User: The target is an NAD(P)-binding domain-containing protein from Exiguobacterium.

Target sequence: MQIGLIGLGKMGYNLALNLSDHGHDVVGTDAGNVEATSKFEIVPTLEDVIAQLETPRVVWAMVPAGDITEAVLAELLEKLEPGDIVIDGGNSNYKLSVARAEQFSAKGIAFFDCGTSGG

Starting nanobody, numbered sequentially along the chain: QVQLVESGGGLVQTGDSLRLSCAASGRTDSILIMGWFRQAPGKERELVAAILWENGSTYYADFAKGRFTISRDNAKNMLYLRMSSLKPEDTAVYYCAAFSLEGGSVGYALFDYWGQGTQVTVSS

Co-folded model of the target and the binder:
Amino acid sequence: MQIGLIGLGKMGYNLALNLSDHGHDVVGTDAGNVEATSKFEIVPTLEDVIAQLETPRVVWAMVPAGDITEAVLAELLEKLEPGDIVIDGGNSNYKLSVARAEQFSAKGIAFFDCGTSGG
Amino acid sequence: QVQLVESGGGLVQTGDSLRLSCAASGRTDSILIMGWFRQAPGKERELVAAILWENGSTYYADFAKGRFTISRDNAKNMLYLRMSSLKPEDTAVYYCAAFSLEGGSVGYALFDYWGQGTQVTVSS
């Protein structure tokens, strides 16, 4: 199954390359200009990513903290369905992460903050 | 290649408790997320609870909060769901699921693995 990757800046793009083998394992998107590659699929919008993923969807957000993260998570909350899974790979404020988890939980969507150190 | 085997289902009465177990075997070293899904007759499968394997962070669906507890034993590769205060609406087949990032020679891929399911029936 494919994993969705939102945010193809330097770290997100390199994550997509590391996850990919010949372009089958990742579908990604970014609001900005992104260098084309044969290693993974790039689509125009977050909605296009969601439309291509099999359920339960696993989506990894790798966008800068702040307003960009908030906009991406708001769209994911709107468009994902119960049973889907979101991983936030950004460096988000702890209190904001708790609030986001509650919003997703109310819709039956798992939300994880993967930026936490330790295990 | 991960194999998942659920156990612990059965017929119980409203208010009872059950503990579901899921034994993971095979190539379990790359598990990213494990969780429990359920499907009642005529309904879509829904996520009950999940755990991020790296740091132990948990998710619970609203209907499960305060009644269900997901836990793990990393040494035994076991996932558990303790269900208490069971209601007839909890009647479903419960599935253990694992999402694994598995490396090949040139990269990683996401694999989903599912158990065969275990029936939980809660009589009124």
């Amino acid at each position: 199954m494919q994993i969705g990757l939102i945010g193809l800046g330097k770290m997100g793009y390199n994550l997509a390359l590391n996850l990919s083998d010949h372009g089958h394992d990742v579908v990604g998107t970014d609001a900005g200009n992104v260098e084309a590659t044969s290693k993974f699929e790039i689509v125009p919008t977050l909605e296009d990513v969601i439309a291509q993923l099999e359920t339960p969807r696993v989506v990894w957000a790798m966008v800068p903290a702040g307003d960009i993260t908030e906009a991406v998570l708001a769209e994911l909350l709107e468009k994902l369905e119960p049973g889907d899974i979101v991983i936030d790979g950004g460096n988000s404020n702890y209190k904001l992460s708790v609030a986001r988890a509650e919003q997703f939980s109310a819709k039956g969507i798992a939300f994880f903050d993967c930026g936490t150190s330790g295990g | 290649q991960v194999q998942l085997v659920e156990s612990g289902g059965g017929l119980v009465q409203t208010g009872d408790s059950l503990r579901l177990s899921c034994a993971a075997s095979g190539r379990t070293d790359s598990i990213l997320i494990m969780g429990w899904f359920r499907q009642a007759p005529g309904k879509e499968r829904e996520l009950v609870a999940a755990i991020l394997w790296e740091n132990g962070s948990t998710y619970y669906a609203d209907f499960a909060k305060g009644r269900f507890t997901i836990s793990r034993d990393n040494a035994k590769n076991m996932l558990y769901l303790r269900m208490s205060s069971l209601k007839p609406e909890d009647t479903a087949v419960y599935y253990c699921a694992a999402f694994s990032l598995e490396g090949g020679s040139v990269g990683y891929a996401l694999f989903d693995y599912w158990g065969q399911g275990t029936q939980v029936t809660v009589s009124s």

Expert: All structures and binding outcomes here are computed predictions, not laboratory measurements.

User: What do I51W in the binder's CDR2 and D112M in its CDR3 do?

Expert: Predicted binding is weaker, so the starting sequence remains the baseline. Binder D112 rests against target M1, while I51 only grazes target F112. The new design cannot be placed reliably on the target, so its contacts cannot show which substitution is responsible.

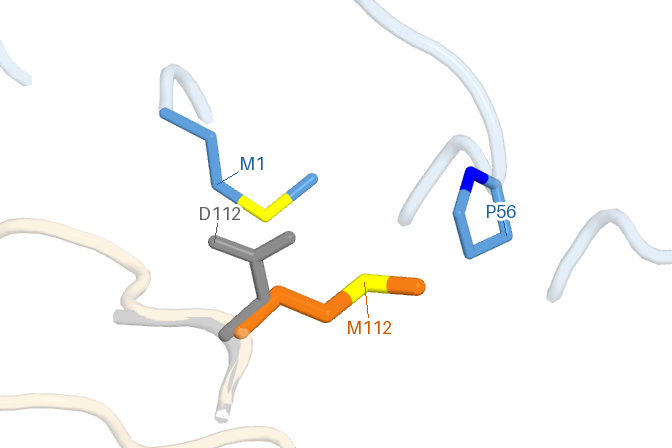
D112M near target M1 and P56, with the variant overlaid on the earlier pose, the old side chain gray, the new one orange and target residues blue. In every panel, a dashed line is a polar contact in that particular model; the text follows the consensus of the predictions, so the two can differ.

User: What about A109G and L110F, both in CDR3?

Expert: Predicted affinity increases, and this design becomes the baseline. Binder F110 covers target M1, I3 and V58 as leucine does, though without the backbone hydrogen bond to M1. Glycine at 109 gives up most of alanine's contact with target D25. Nearby, binder Y108 gains packing against target N18, and binder V106 leaves target D21. These mixed changes offer no clear explanation.

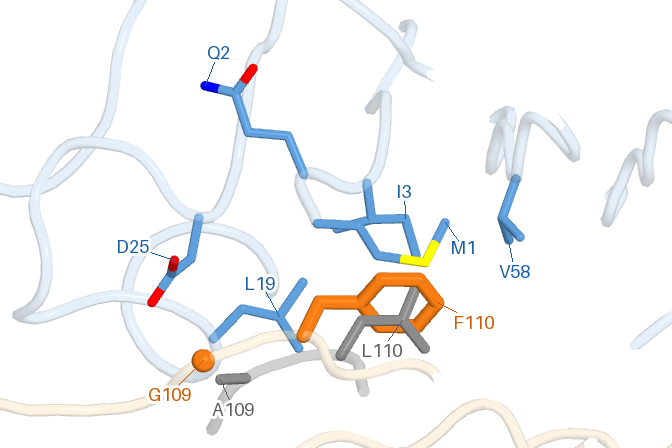
L110F and A109G with target M1, I3, L19, D25 and V58.

User: How does a design with L52N in CDR2 and F110N in CDR3 fare?

Expert: It is superior by the score, and both substitutions carry forward. Binder N52 stays against target F112 and adds a hydrogen bond to the backbone of target D113. Binder N110 still meets target V58 and bonds to the backbone of Q2 and P56. Asparagine's amide may suit exposed backbone that a hydrocarbon side chain cannot pair with. The pose also shifts, bringing binder F99 onto target I3, W60 and I87 while framework contacts with target P56 and G83 disappear.

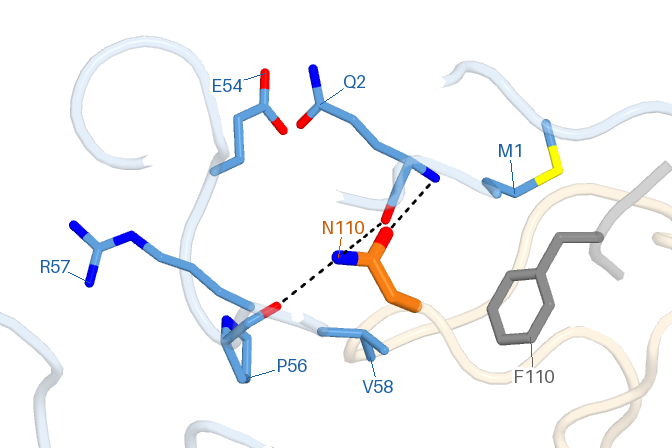
F110N with target Q2, P56 and V58, the old binder overlaid on the new pose.

User: And T58F in CDR2 with G104F in CDR3?

Expert: This design is predicted to bind more weakly and is set aside. Binder F104 reaches target L15 on a helix, where glycine has no lasting contact, but F58 finds no stable partner. As the pose moves, binder L32 and I33 gain target C114, yet binder F99 loses target I3 and W60, and binder K65 loses its hydrogen bond to target S105. The losses may outweigh the added packing.

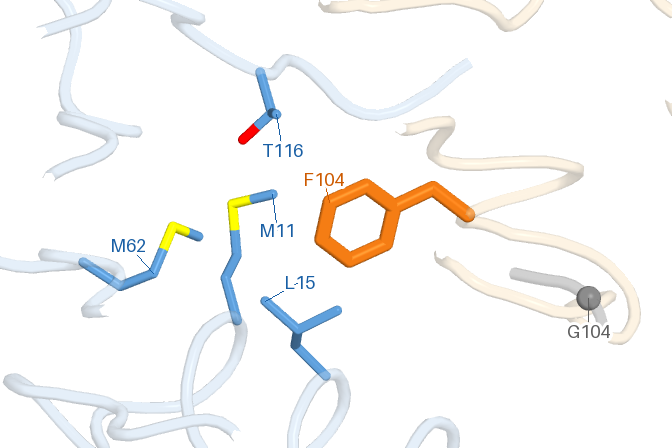
G104F with target M11, L15 and M62, the old binder overlaid on the new pose.

User: What happens with F99L and V106S in CDR3?

Expert: Predicted binding is much stronger, making this the baseline. The smaller L99 gives up phenylalanine's packing on target I3, W60 and I87, and only brushes V58 and I87. Serine at 106 loses valine's faint contact with target M1, while binder D112 gains packing against target H24. Less bulk might let CDR3 settle better, but the contacts hardly explain so large a gain, and neither substitution is tested alone.

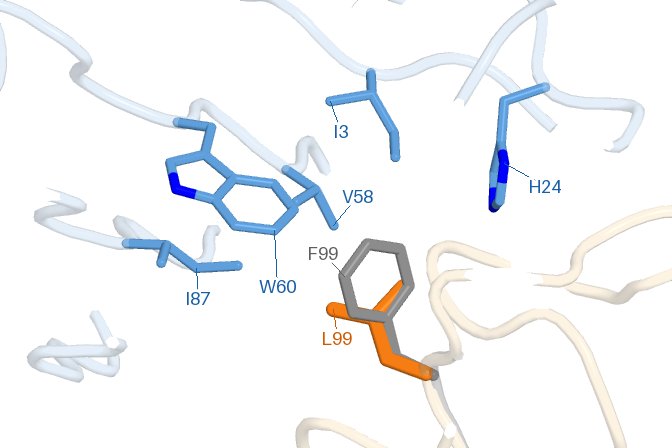
F99L among target I3, H24, V58, W60 and I87.

User: Suppose CDR3 takes F111W and D112N?

Expert: Predicted affinity decreases sharply, so the baseline stands. Binder W111 lies against target I85, just as phenylalanine does. The clearer change is at 112: aspartate contacts target M1 and hydrogen-bonds to H24, whereas asparagine only skims H24. The similarly sized amide may be a poorer partner for histidine than a carboxylate, although tryptophan's bulk could also contribute.

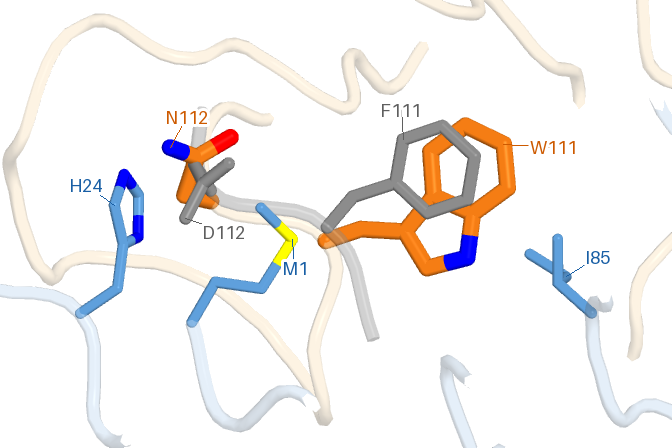
D112N and F111W with target M1, H24 and I85.

User: What comes of L32I in CDR1 and N52M in CDR2?

Expert: The design is predicted to bind more tightly and takes over as the baseline. Binder I32 keeps the contact with target W60. M52 loses asparagine's bond to the target D113 backbone but spans target F112 and C114, a nonpolar strand surface that plausibly suits methionine. Binder N55 now supplies the bond to D113. In CDR3, L99 settles against target V58 and the L101 backbone bonds to target H24.

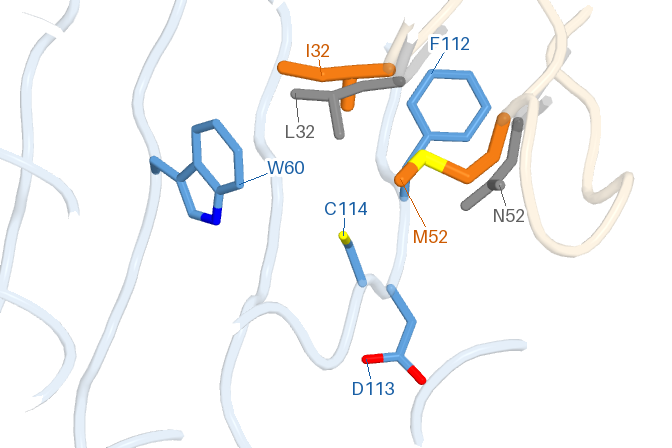
N52M and L32I with target W60, F112, D113 and C114.

User: How about L99M and L101H in CDR3?

Expert: That design is far inferior by the score, and neither substitution is kept. Binder M99 retains leucine's contacts with target M1 and V58, and H101 retains the backbone bond to target H24. However, H24 loses its bond to binder D112 while gaining one to the binder G103 backbone. That exchange may be costly, though the substituted residues themselves reveal little.

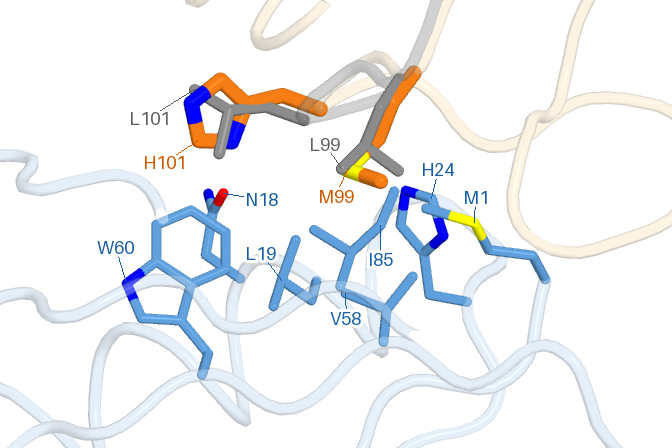
L101H and L99M with target M1, L19, H24 and V58.

User: What if CDR3 has L101I and F111V instead?

Expert: Predicted binding is much weaker, leaving the baseline in place. Binder L101 bonds through its backbone to target H24, and F111 sits against target I85, but the new design has no dependable pose. Both replacements branch close to the backbone and might reshape the loop, which remains conjecture.

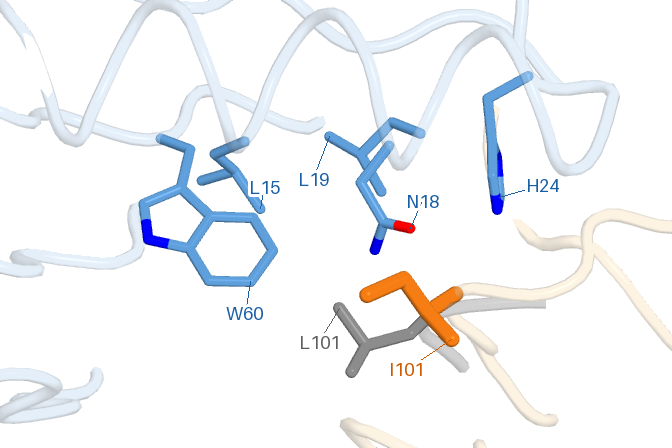
L101I near target L15, N18, L19, H24 and W60.

User: What is the effect of S57V and Y59L in CDR2?

Expert: There is a large decrease in predicted affinity, and both are dropped. Binder S57 is marginal to the interface, but Y59 lies across target S105, I109, A110 and F112. Leucine may be unable to cover that patch as a broad aromatic ring does, though no trustworthy pose emerges to check this.

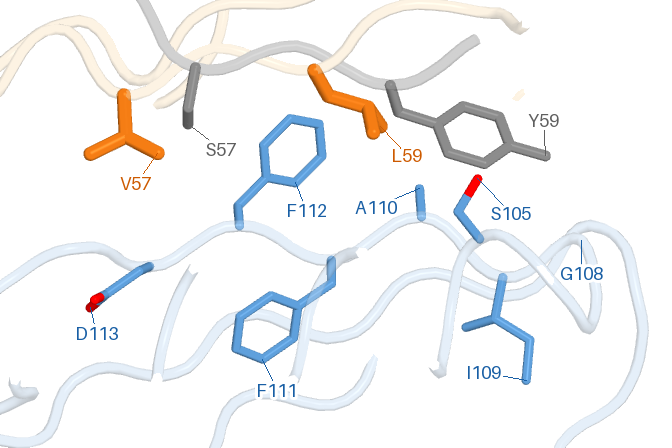
Y59L and S57V with target S105, I109, A110 and F112.

User: And S100T with E102D in CDR3?

Expert: The design is inferior by the score, so the baseline holds. Binder T100 preserves serine's backbone bond to target H24, and D102 meets target H22 as glutamate does. These unchanged contacts do not account for the decline.

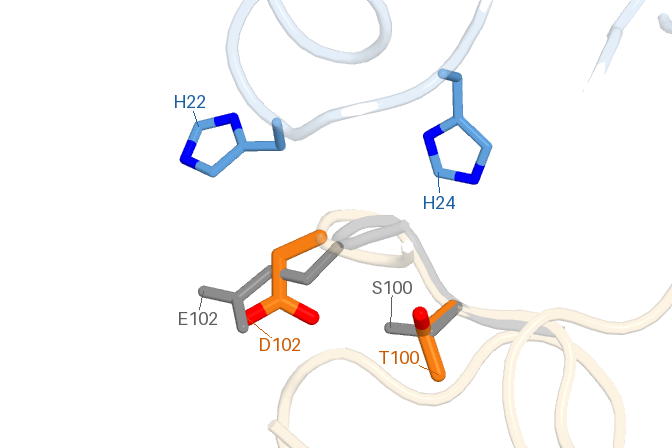
E102D and S100T beside target H22 and H24.

User: How does Y59L in CDR2 do alongside D112E in CDR3?

Expert: This pair is predicted to bind far more weakly and is not adopted. It removes the tyrosine ring from the patch around target I109 and lengthens the acid that bonds to target H24, and the resulting pose is uncertain. Both designs containing Y59L fare badly, which casts suspicion on it without isolating it.

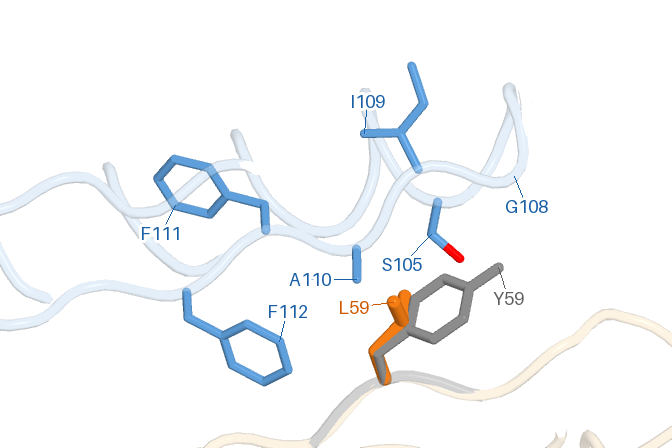
Y59L near target S105, I109, A110 and F112, with the variant overlaid on the earlier pose.

User: What do A50V and I51V in CDR2 give?

Expert: Much weaker predicted binding, so the baseline is unchanged. Binder V50 still meets target F112, while V51 loses isoleucine's slight touch there. Binder S57 gains contact with F112, but over in CDR3, L99 leaves target M1 and V58, and L101 loses its bond to target H24. Extra bulk at 50 could be disturbing the fit at a distance.

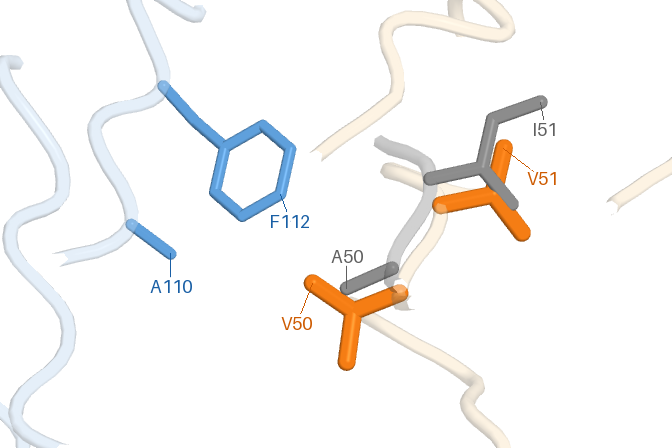
A50V and I51V with target A110 and F112.

User: What about I32Y in CDR1 and E102R in CDR3?

Expert: Predicted affinity decreases steeply, and neither carries forward. In the baseline, binder I32 meets target W60 and binder E102 meets target H22. Tyrosine could crowd the tryptophan, and arginine reverses the charge beside the histidine, but without a reliable pose neither explanation can be confirmed.

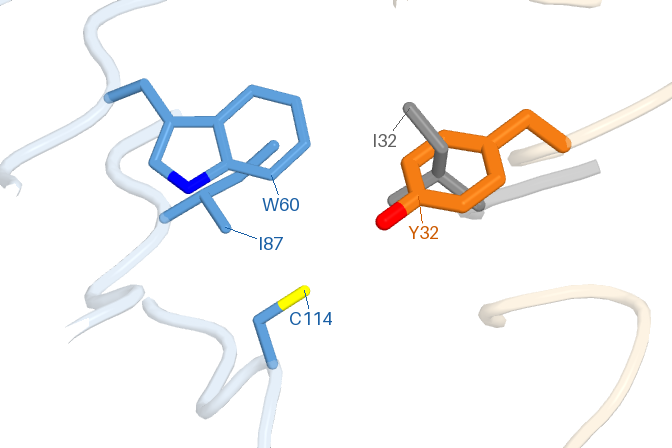
I32Y near target W60, I87 and C114.

User: How do E102S and D112Y in CDR3 compare with the baseline?

Expert: By the score the design is far inferior, and it is discarded. Binder S102 only grazes target H22 and H24, where glutamate packs against H22. Y112 contacts target M1 and V58 but lacks aspartate's bond to H24, and binder N110 loses its packing on target P56 and its bond to the R57 backbone. Aromatic packing seems a poor replacement for these polar contacts.

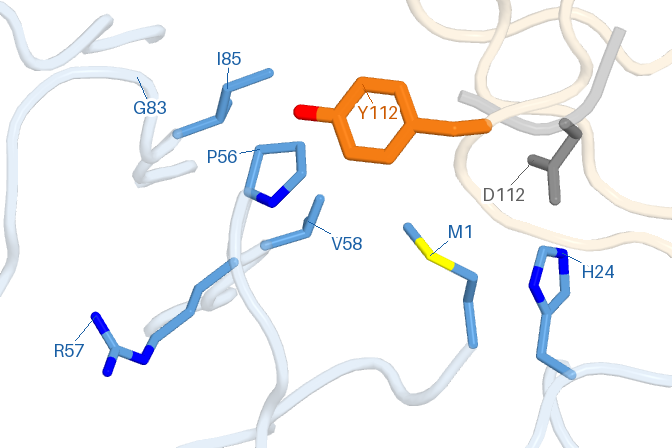
D112Y with target M1, H24, P56, R57 and V58.

User: And E102V with N110A, also in CDR3?

Expert: Predicted binding is far weaker, so the baseline stays. Binder V102 still reaches target H22. Binder N110 packs against target P56, V58 and I85 and bonds to the backbone of R57 and G83, whereas alanine keeps only the V58 contact. Binder L99 also loses its packing, and D112 its bond to target H24. The amide may anchor the loop, though losing the charge at 102 could matter too.

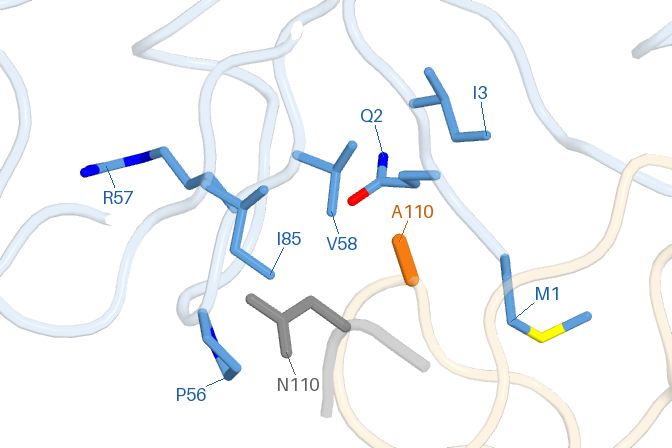
N110A with target P56, R57, V58 and I85.

User: Which design is best overall?

Expert: The one carrying L32I, L52M, F99L, V106S, A109G and L110N relative to the start. It is predicted to bind far more tightly than the starting nanobody, with a confidently modelled interface.

Final sequence: QVQLVESGGGLVQTGDSLRLSCAASGRTDSIIIMGWFRQAPGKERELVAAIMWENGSTYYADFAKGRFTISRDNAKNMLYLRMSSLKPEDTAVYYCAALSLEGGSSGYGNFDYWGQGTQVTVSS

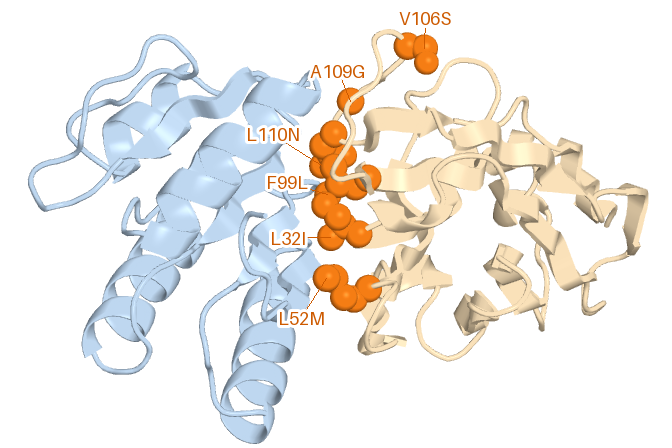
The whole final complex, with the target pale blue, the binder pale orange and side chains that differ from the start as orange spheres.

User: What does this target want from a binder?

Expert: The predictions favor nonpolar cover for the target's strands, with hydrogen bonds around it, although paired substitutions leave each individual preference tentative. On the binder, that means medium aliphatic side chains at 32, 33 and 99 against target W60, I87 and V58, and phenylalanine at 111 against target I85. Around target F112, they favor a small alanine at 50, methionine at 52 and tyrosine at 59.

For polar contacts, they favor binder N110 and N55 bonding to target backbone, binder K65 bonding to target S105, and the binder acids E102 and D112 beside target H22 and H24, which the CDR3 backbone also engages.

They disfavor designs that replace binder Y59, E102 or D112, strip the amide from 110, or add bulk at 32 or 50. Leucine is preferred to phenylalanine or methionine at 99, and new hydrophobic contacts appear to be a poor bargain when they cost the hydrogen bonds to target H24 or S105.